# A minibinder against a HotDog ACOT-type domain

The binder covers a mixed surface on a HotDog ACOT-type domain-containing protein from Planctomycetota: an exposed β-strand edge, a neighbouring helix and several surrounding loops. It is a 66-residue minibinder that meets this surface mainly through its first and third helices.

Target sequence: MSSQSSDPTLISTTHLVKSEDLNHHQTLYAGRCTEWCVQMAYIAAENCFDEARPVVFMSIRSLSMRTPARLGEILRFEGRVDYIGESTIGIKVDAWKLQPKDDPKPVATGTFLFCTVDEQGRAEPHGLPALAGASSASQRRWKQDDLAVGRSPA

Starting binder sequence: FDIKEELVESIEEFIELAKGNEKIRKELEELLEKVKQRPTMNNLAFVQRVQSRFLSLIIQYFRDNQ

Structure prediction before any mutation:
Amino acid sequence: MSSQSSDPTLISTTHLVKSEDLNHHQTLYAGRCTEWCVQMAYIAAENCFDEARPVVFMSIRSLSMRTPARLGEILRFEGRVDYIGESTIGIKVDAWKLQPKDDPKPVATGTFLFCTVDEQGRAEPHGLPALAGASSASQRRWKQDDLAVGRSPA
Amino acid sequence: FDIKEELVESIEEFIELAKGNEKIRKELEELLEKVKQRPTMNNLAFVQRVQSRFLSLIIQYFRDNQ
Repeated sequence: MSSQSSDPTLISTTHLVKSEDLNHHQTLYAGRCTEWCVQMAYIAAENCFDEARPVVFMSIRSLSMRTPARLGEILRFEGRVDYIGESTIGIKVDAWKLQPKDDPKPVATGTFLFCTVDEQGRAEPHGLPALAGASSASQRRWKQDDLAVGRSPA
Repeated sequence: FDIKEELVESIEEFIELAKGNEKIRKELEELLEKVKQRPTMNNLAFVQRVQSRFLSLIIQYFRDNQ
């Protein structure tokens, strides 16, 4: 319950950028940041259920890296449910670097699709209620198969 | 919803993204063939191994291309 947000579906993680996380330009590897985004998304998907149950990563629907992160910076990742299908859950992740004297600066954003599965590994309806305020356009975006990967806008 | 079809499609999409990284592309193609060769995905441990391998390759792809 100690999230940085009052939204009950919003949860977060934090990561310190360490020397082993850096590329030869002394910035956080995009792969490490991606790993942290997926971990946040998994946690958010599991948080939909009172008891842990199998969810399977299906795809990255979008991923955009905005600002480089450097040694010693602290990143906050926030995940929230953005799509509810019958057996699928779509999670939007936003990541920021925390700045002691300024507003957090955006580092990455992405959308990640998961599927709930039974003990046999087959897709299984999860029984979650429809997402409040979801639009037909939003649902169509999640059902599109186009992968979008980009760097931060200038 | 067919989890095999969805995993195949997801892996195929990422193979197209990874065209510039021959090592990752080959490993993704090997994974894809393992999934395609099975008549069903009715084995939770196998499904979890496939998604774990897929994620590992995605992470490595982004590491290699920075």

Every structure shown, and every gain, loss or tie described, is an estimate from computation and has not been measured. Each candidate adds one or more mutations to the baseline, meaning the best design up to that point, and is compared with it.

## Helix 3 and the loop before it

The first candidate, N43->S, is level with the starting design in the prediction. This binder loop residue forms a backbone-to-backbone hydrogen bond with target Q120, and serine keeps it, as might be expected for a bond that involves no side chain. Binder N42 loses touch with target R122 at no apparent cost. The baseline retains N43.

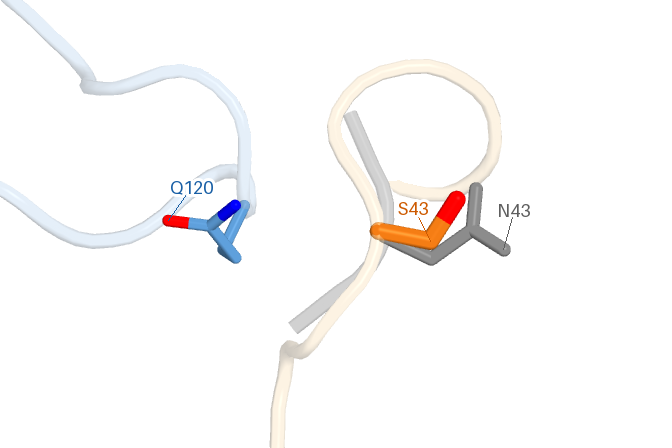
Binder mutation N43->S beside target Q120, with the old side chain in gray, the new one in orange and target residues in blue. These views use one predicted model apiece and draw its polar contacts as dashes; the discussion ignores those that don't recur across predictions.

With I59->F, the binder is predicted to bind far more tightly. In helix 3, the isoleucine rests against G31 and E35 of the target helix, whereas phenylalanine spans T34, E35 and V38. The larger, flat ring probably covers nonpolar surface that isoleucine cannot reach. In helix 1, binder I3 also gains contact with target A123, and binder S10 with target S59. F59 enters the baseline.

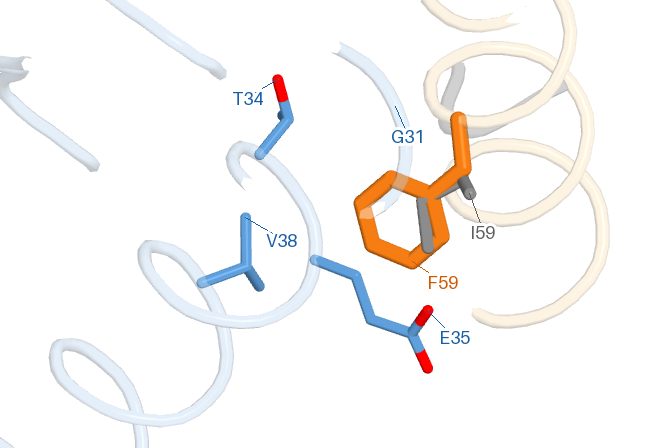
Binder mutation I59->F with target G31, T34, E35 and V38.

The pair L17->F/V47->F comes out far behind in the prediction. In helix 1, F17 touches target L147 and V149 just as leucine does. In helix 3, F47 keeps the valine's contact with target G121 but gives up V56, while binder F1, E6 and L7 all lose target M58. The added bulk may shift the binder away from the strand, although the two mutations cannot be judged separately. Neither is kept.

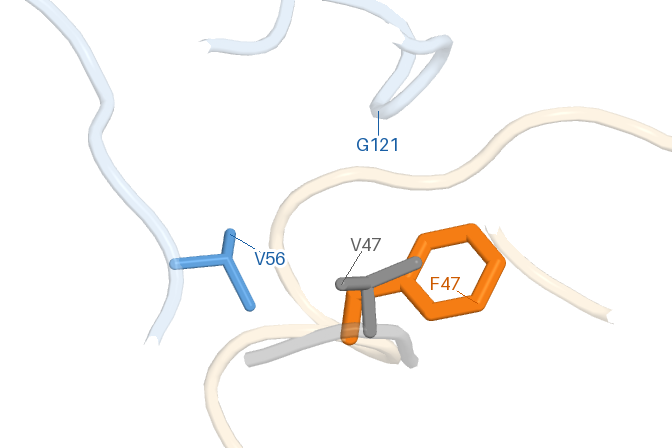
Binder mutation V47->F with target V56 and G121.

## Helix 1 and the aromatic face of helix 3

E9->K comes out ahead in the prediction. The binder's glutamate in helix 1 lies close to target D145, another negative charge. Lysine removes that pairing but sits near the positive target R61, exchanging one like-charge neighbour for another. A plausible reading is that an acid is the more costly choice beside a loop containing both D145 and D146. K9 is carried forward.

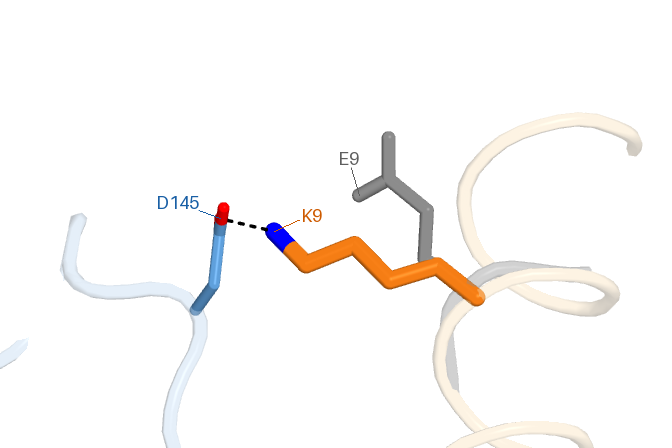
Binder mutation E9->K near target D145.

Weaker binding is predicted for F14->W. This helix 1 residue trades contact with target L147 for V149, and binder S10 loses its hydrogen bond to the backbone of target M58. New contacts appear elsewhere, including a hydrogen bond from binder E6 to target S59, without producing a net benefit. The larger indole may fit less well against the L147 loop, and F14 stays.

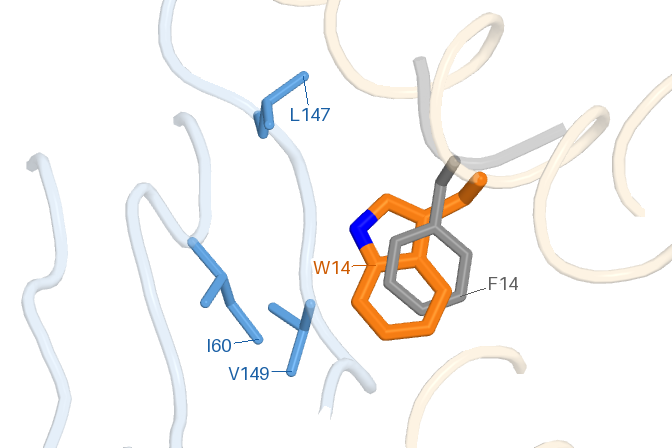
Binder mutation F14->W with target I60, L147 and V149.

The candidate K9->N/F62->Y falls behind the baseline in the prediction. N9 is clear of target R61 and touches A148. Near the end of helix 3, Y62 keeps the phenylalanine's contacts with target A30, T34 and L63 but loses V149, and binder F14 and L17 lose contacts with target L147 and V149, respectively. A hydroxyl may be unwelcome in this largely nonpolar site, but the loss of lysine could also contribute. Both mutations are dropped.

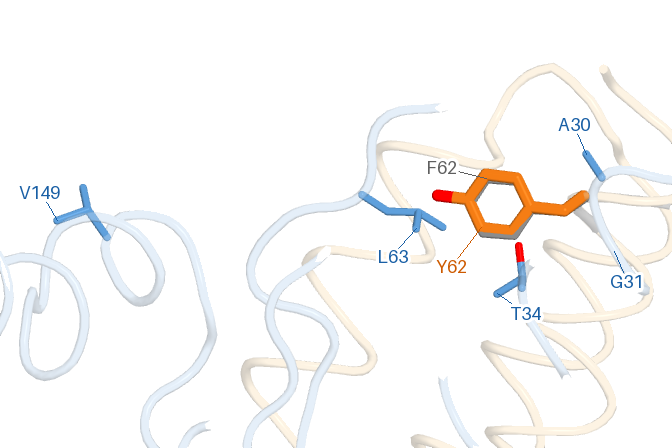
Binder mutation F62->Y with target A30, G31, T34, L63 and V149.

F59->L is predicted to bind far more weakly. Leucine still touches target T34 and E35 but no longer reaches V38, and binder Q51 loses its hydrogen bond to the backbone of target F57. Both aliphatic residues tested here miss V38 and fare much worse than phenylalanine, suggesting that the ring's reach and shape matter beyond hydrophobicity alone. The baseline keeps F59.

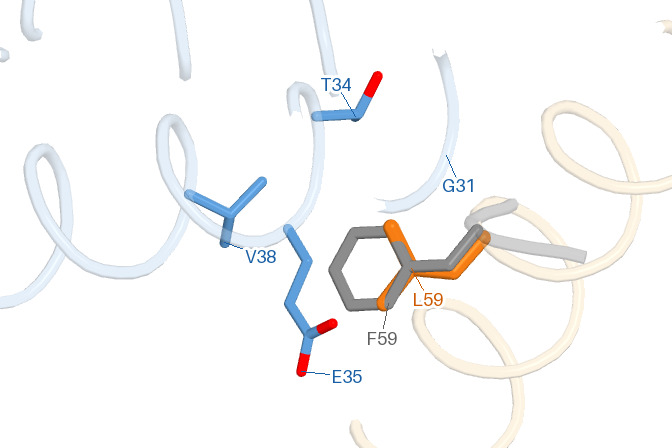
Binder mutation F59->L with target G31, T34, E35 and V38.

The prediction is essentially unchanged by E13->D. Both acids touch target L147 from helix 1, so shortening the side chain preserves the contact as well as the charge. The extra length of glutamate appears to add little, and the baseline remains as it is.

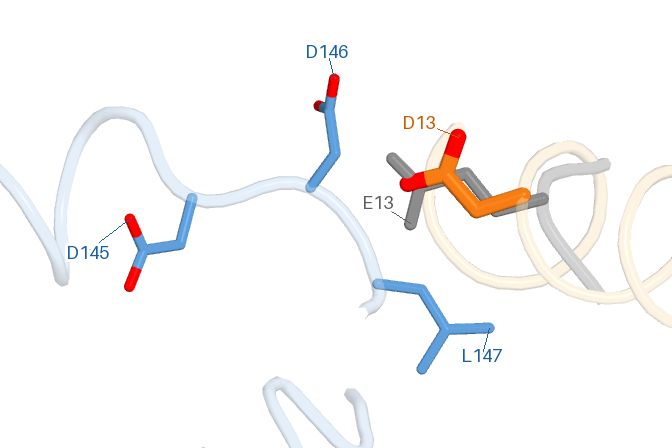
Binder mutation E13->D with target D145, D146 and L147.

F54->Q puts the candidate far behind in the prediction. The binder's phenylalanine in helix 3 lies against target F57, whereas glutamine only grazes M58. Further away, binder N42 loses target R122, and binder L44 loses its backbone hydrogen bond with target Q120. A polar amide is probably a poor substitute for an aromatic ring against F57, and the disturbance seems to spread to the loop contacts. F54 is retained.

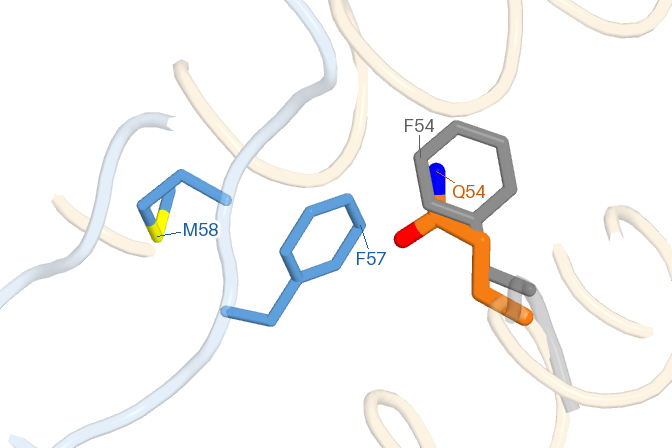
Binder mutation F54->Q with target F57 and M58.

## The end of helix 3 and the strand edge

R63->M ties with the baseline in the prediction. The binder's arginine touches target Y29 and lies near the like-charged R32. Methionine keeps Y29, removes the charge and adds contact with target G31 and R32. Relieving this apparent repulsion is evidently not sufficient for a gain, and the mutation is not adopted.

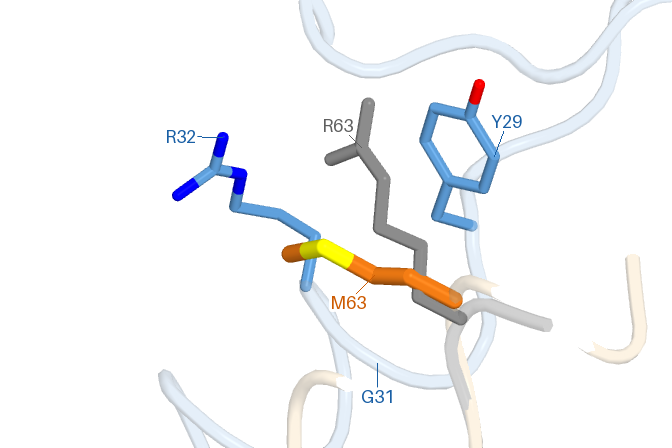
Binder mutation R63->M with target Y29, G31 and R32.

Tighter binding is predicted for L7->Y/R63->N. In helix 1, Y7 keeps the leucine's contact with target M58 and adds a hydrogen bond to the backbone of target F57. Binder N63 stays against target Y29, removes the positive charge near R32 and hydrogen-bonds to the backbone of G31. Binder S10 loses its bond to the target M58 backbone, while binder E6 gains one to target S59 and binder F59 extends to target G31.

Both new side chains supply a partner for the target backbone, which may explain the gain, but neither is tested alone. The two mutations join the baseline together.

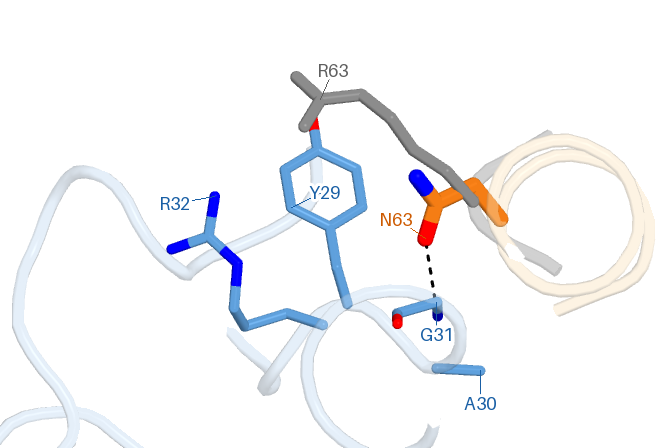
Binder mutation R63->N with target Y29, A30, G31 and R32.

## Helix 1 and the middle of helix 3

F14->Y makes no appreciable difference to the prediction. Tyrosine preserves the contact with target L147, although binder S10 loses touch with target S59 and binder L17 with target V149. Set beside the tryptophan result, this suggests that the site accepts a six-membered ring, with or without a hydroxyl, more readily than an indole. F14 remains in the baseline.

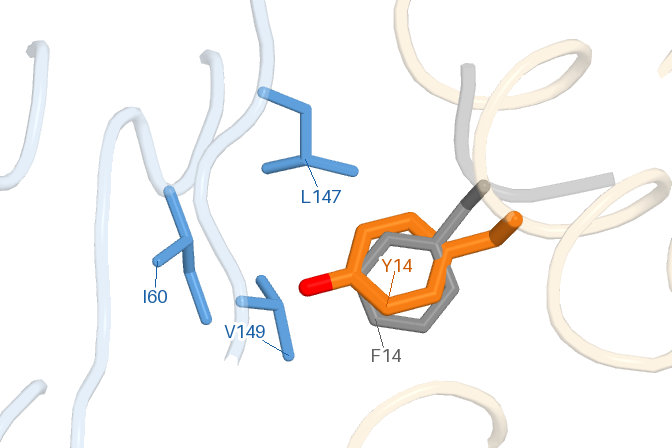
Binder mutation F14->Y with target I60, L147 and V149.

For K9->R, predicted binding is about the same. Arginine, like lysine, places a positive charge near target R61. The two basic residues appear interchangeable here, consistent with the idea that the earlier gain comes from replacing the acid. K9 stays.

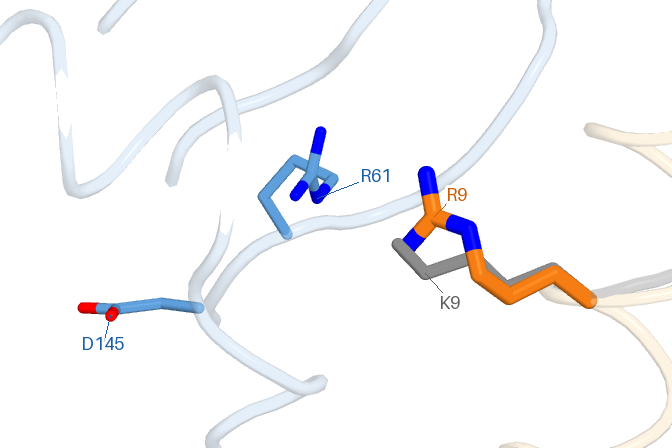
Binder mutation K9->R with target R61 and D145.

The candidate E6->T also draws level in the prediction. Threonine keeps this helix 1 position against target M58 but loses the hydrogen bond to S59. Meanwhile, binder K9 exchanges its proximity to target R61 for a salt bridge with D145, and binder E13 bonds to the backbone of target L147. These changes may offset one another, so an attractive new salt bridge need not improve the whole design. E6 is kept.

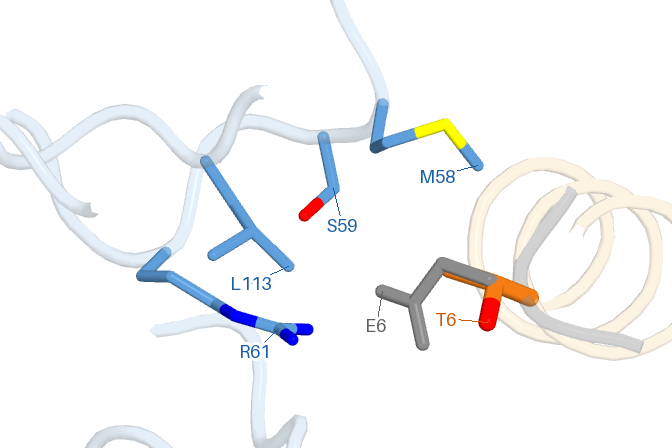
Binder mutation E6->T with target M58, S59, R61 and L113.

M41->Q/Q51->V is predicted to bind more weakly. The binder's loop methionine only brushes target Q120 and G121, and its replacement makes no lasting contact. In helix 3, V51 still touches target F57 but loses V56 and cannot reproduce the glutamine's hydrogen bond to the F57 backbone. Binder F1 and I3 also lose contacts. The missing bond is a plausible cause, though the pair leaves this unresolved, and the baseline is unchanged.

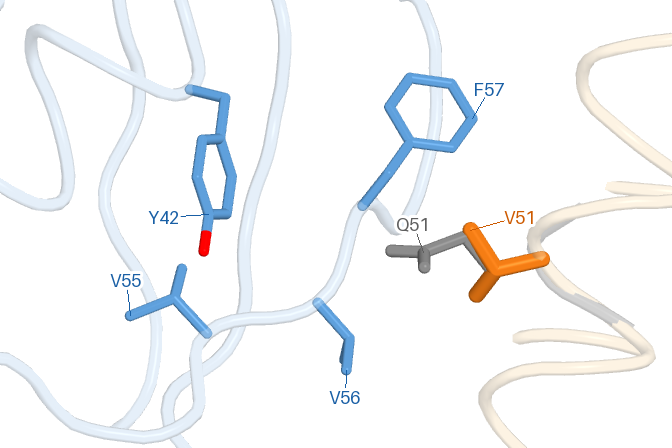
Binder mutation Q51->V with target Y42, V55, V56 and F57.

In the prediction, E6->W/F14->D comes out far behind. W6 lies against target M58 and S59 but lacks the glutamate's hydrogen bond. D14 gives up target L147 and finds no stable partner. Because threonine also loses the bond at binder position 6 without penalty, the likelier causes are the bulk of tryptophan, the replacement of a nonpolar ring by an acid, or both. Neither mutation is retained.

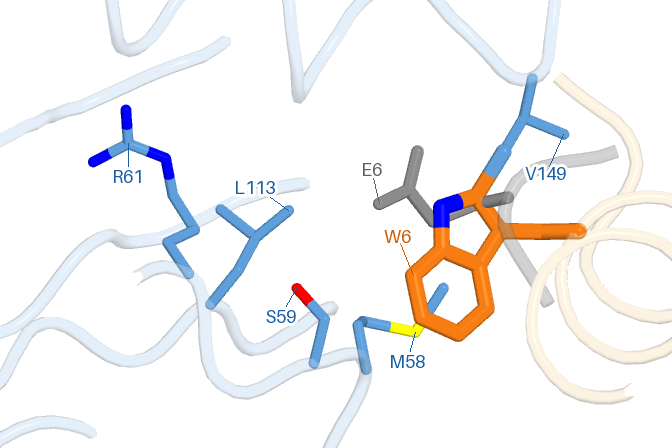
Binder mutation E6->W with target M58, S59, R61, L113 and V149.

## What the target asks of a binder

The best design overall carries L7->Y/E9->K/I59->F/R63->N. It comes out far ahead of the starting binder in the prediction, and its interface is modelled with confidence.

Final binder sequence: FDIKEEYVKSIEEFIELAKGNEKIRKELEELLEKVKQRPTMNNLAFVQRVQSRFLSLIFQYFNDNQ

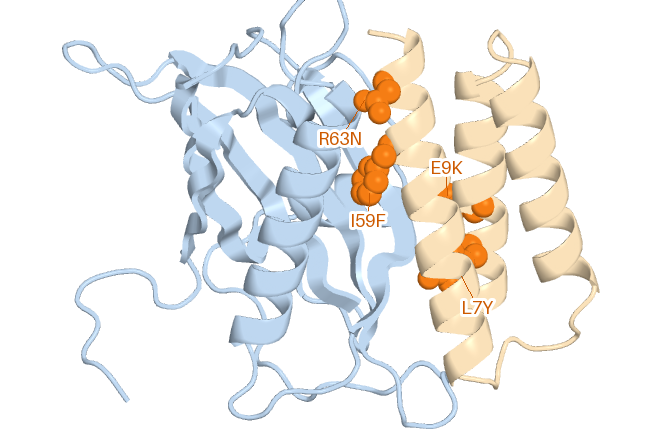
The final complex, with the target in pale blue, the binder in pale orange and side chains that differ from the start shown as orange spheres.

The predictions favor an aromatic core on binder helix 3. The clearest preferences are for F59, spanning the target helix from G31 to V38, and F54, against target F57. Binder L55, I58 and F62 extend this nonpolar face. On helix 1, phenylalanine or tyrosine suits position 14 beside target L147, and lysine or arginine is preferred to glutamate at position 9.

Around that core, the predictions favor designs whose polar side chains reach the target backbone: binder Y7 and Q51 at target F57, and binder N63 at target G31. Support for these comes only from paired mutations. Binder positions 6, 13 and 43 tolerate the smaller polar residues tested, without benefit.

The changes to avoid, according to the predictions, are leucine or isoleucine at binder position 59, glutamine at 54 and tryptophan at 14. Less certain, because each accompanies another mutation, are phenylalanine at 17 or 47, tyrosine at 62, valine at 51, tryptophan at 6 and aspartate at 14.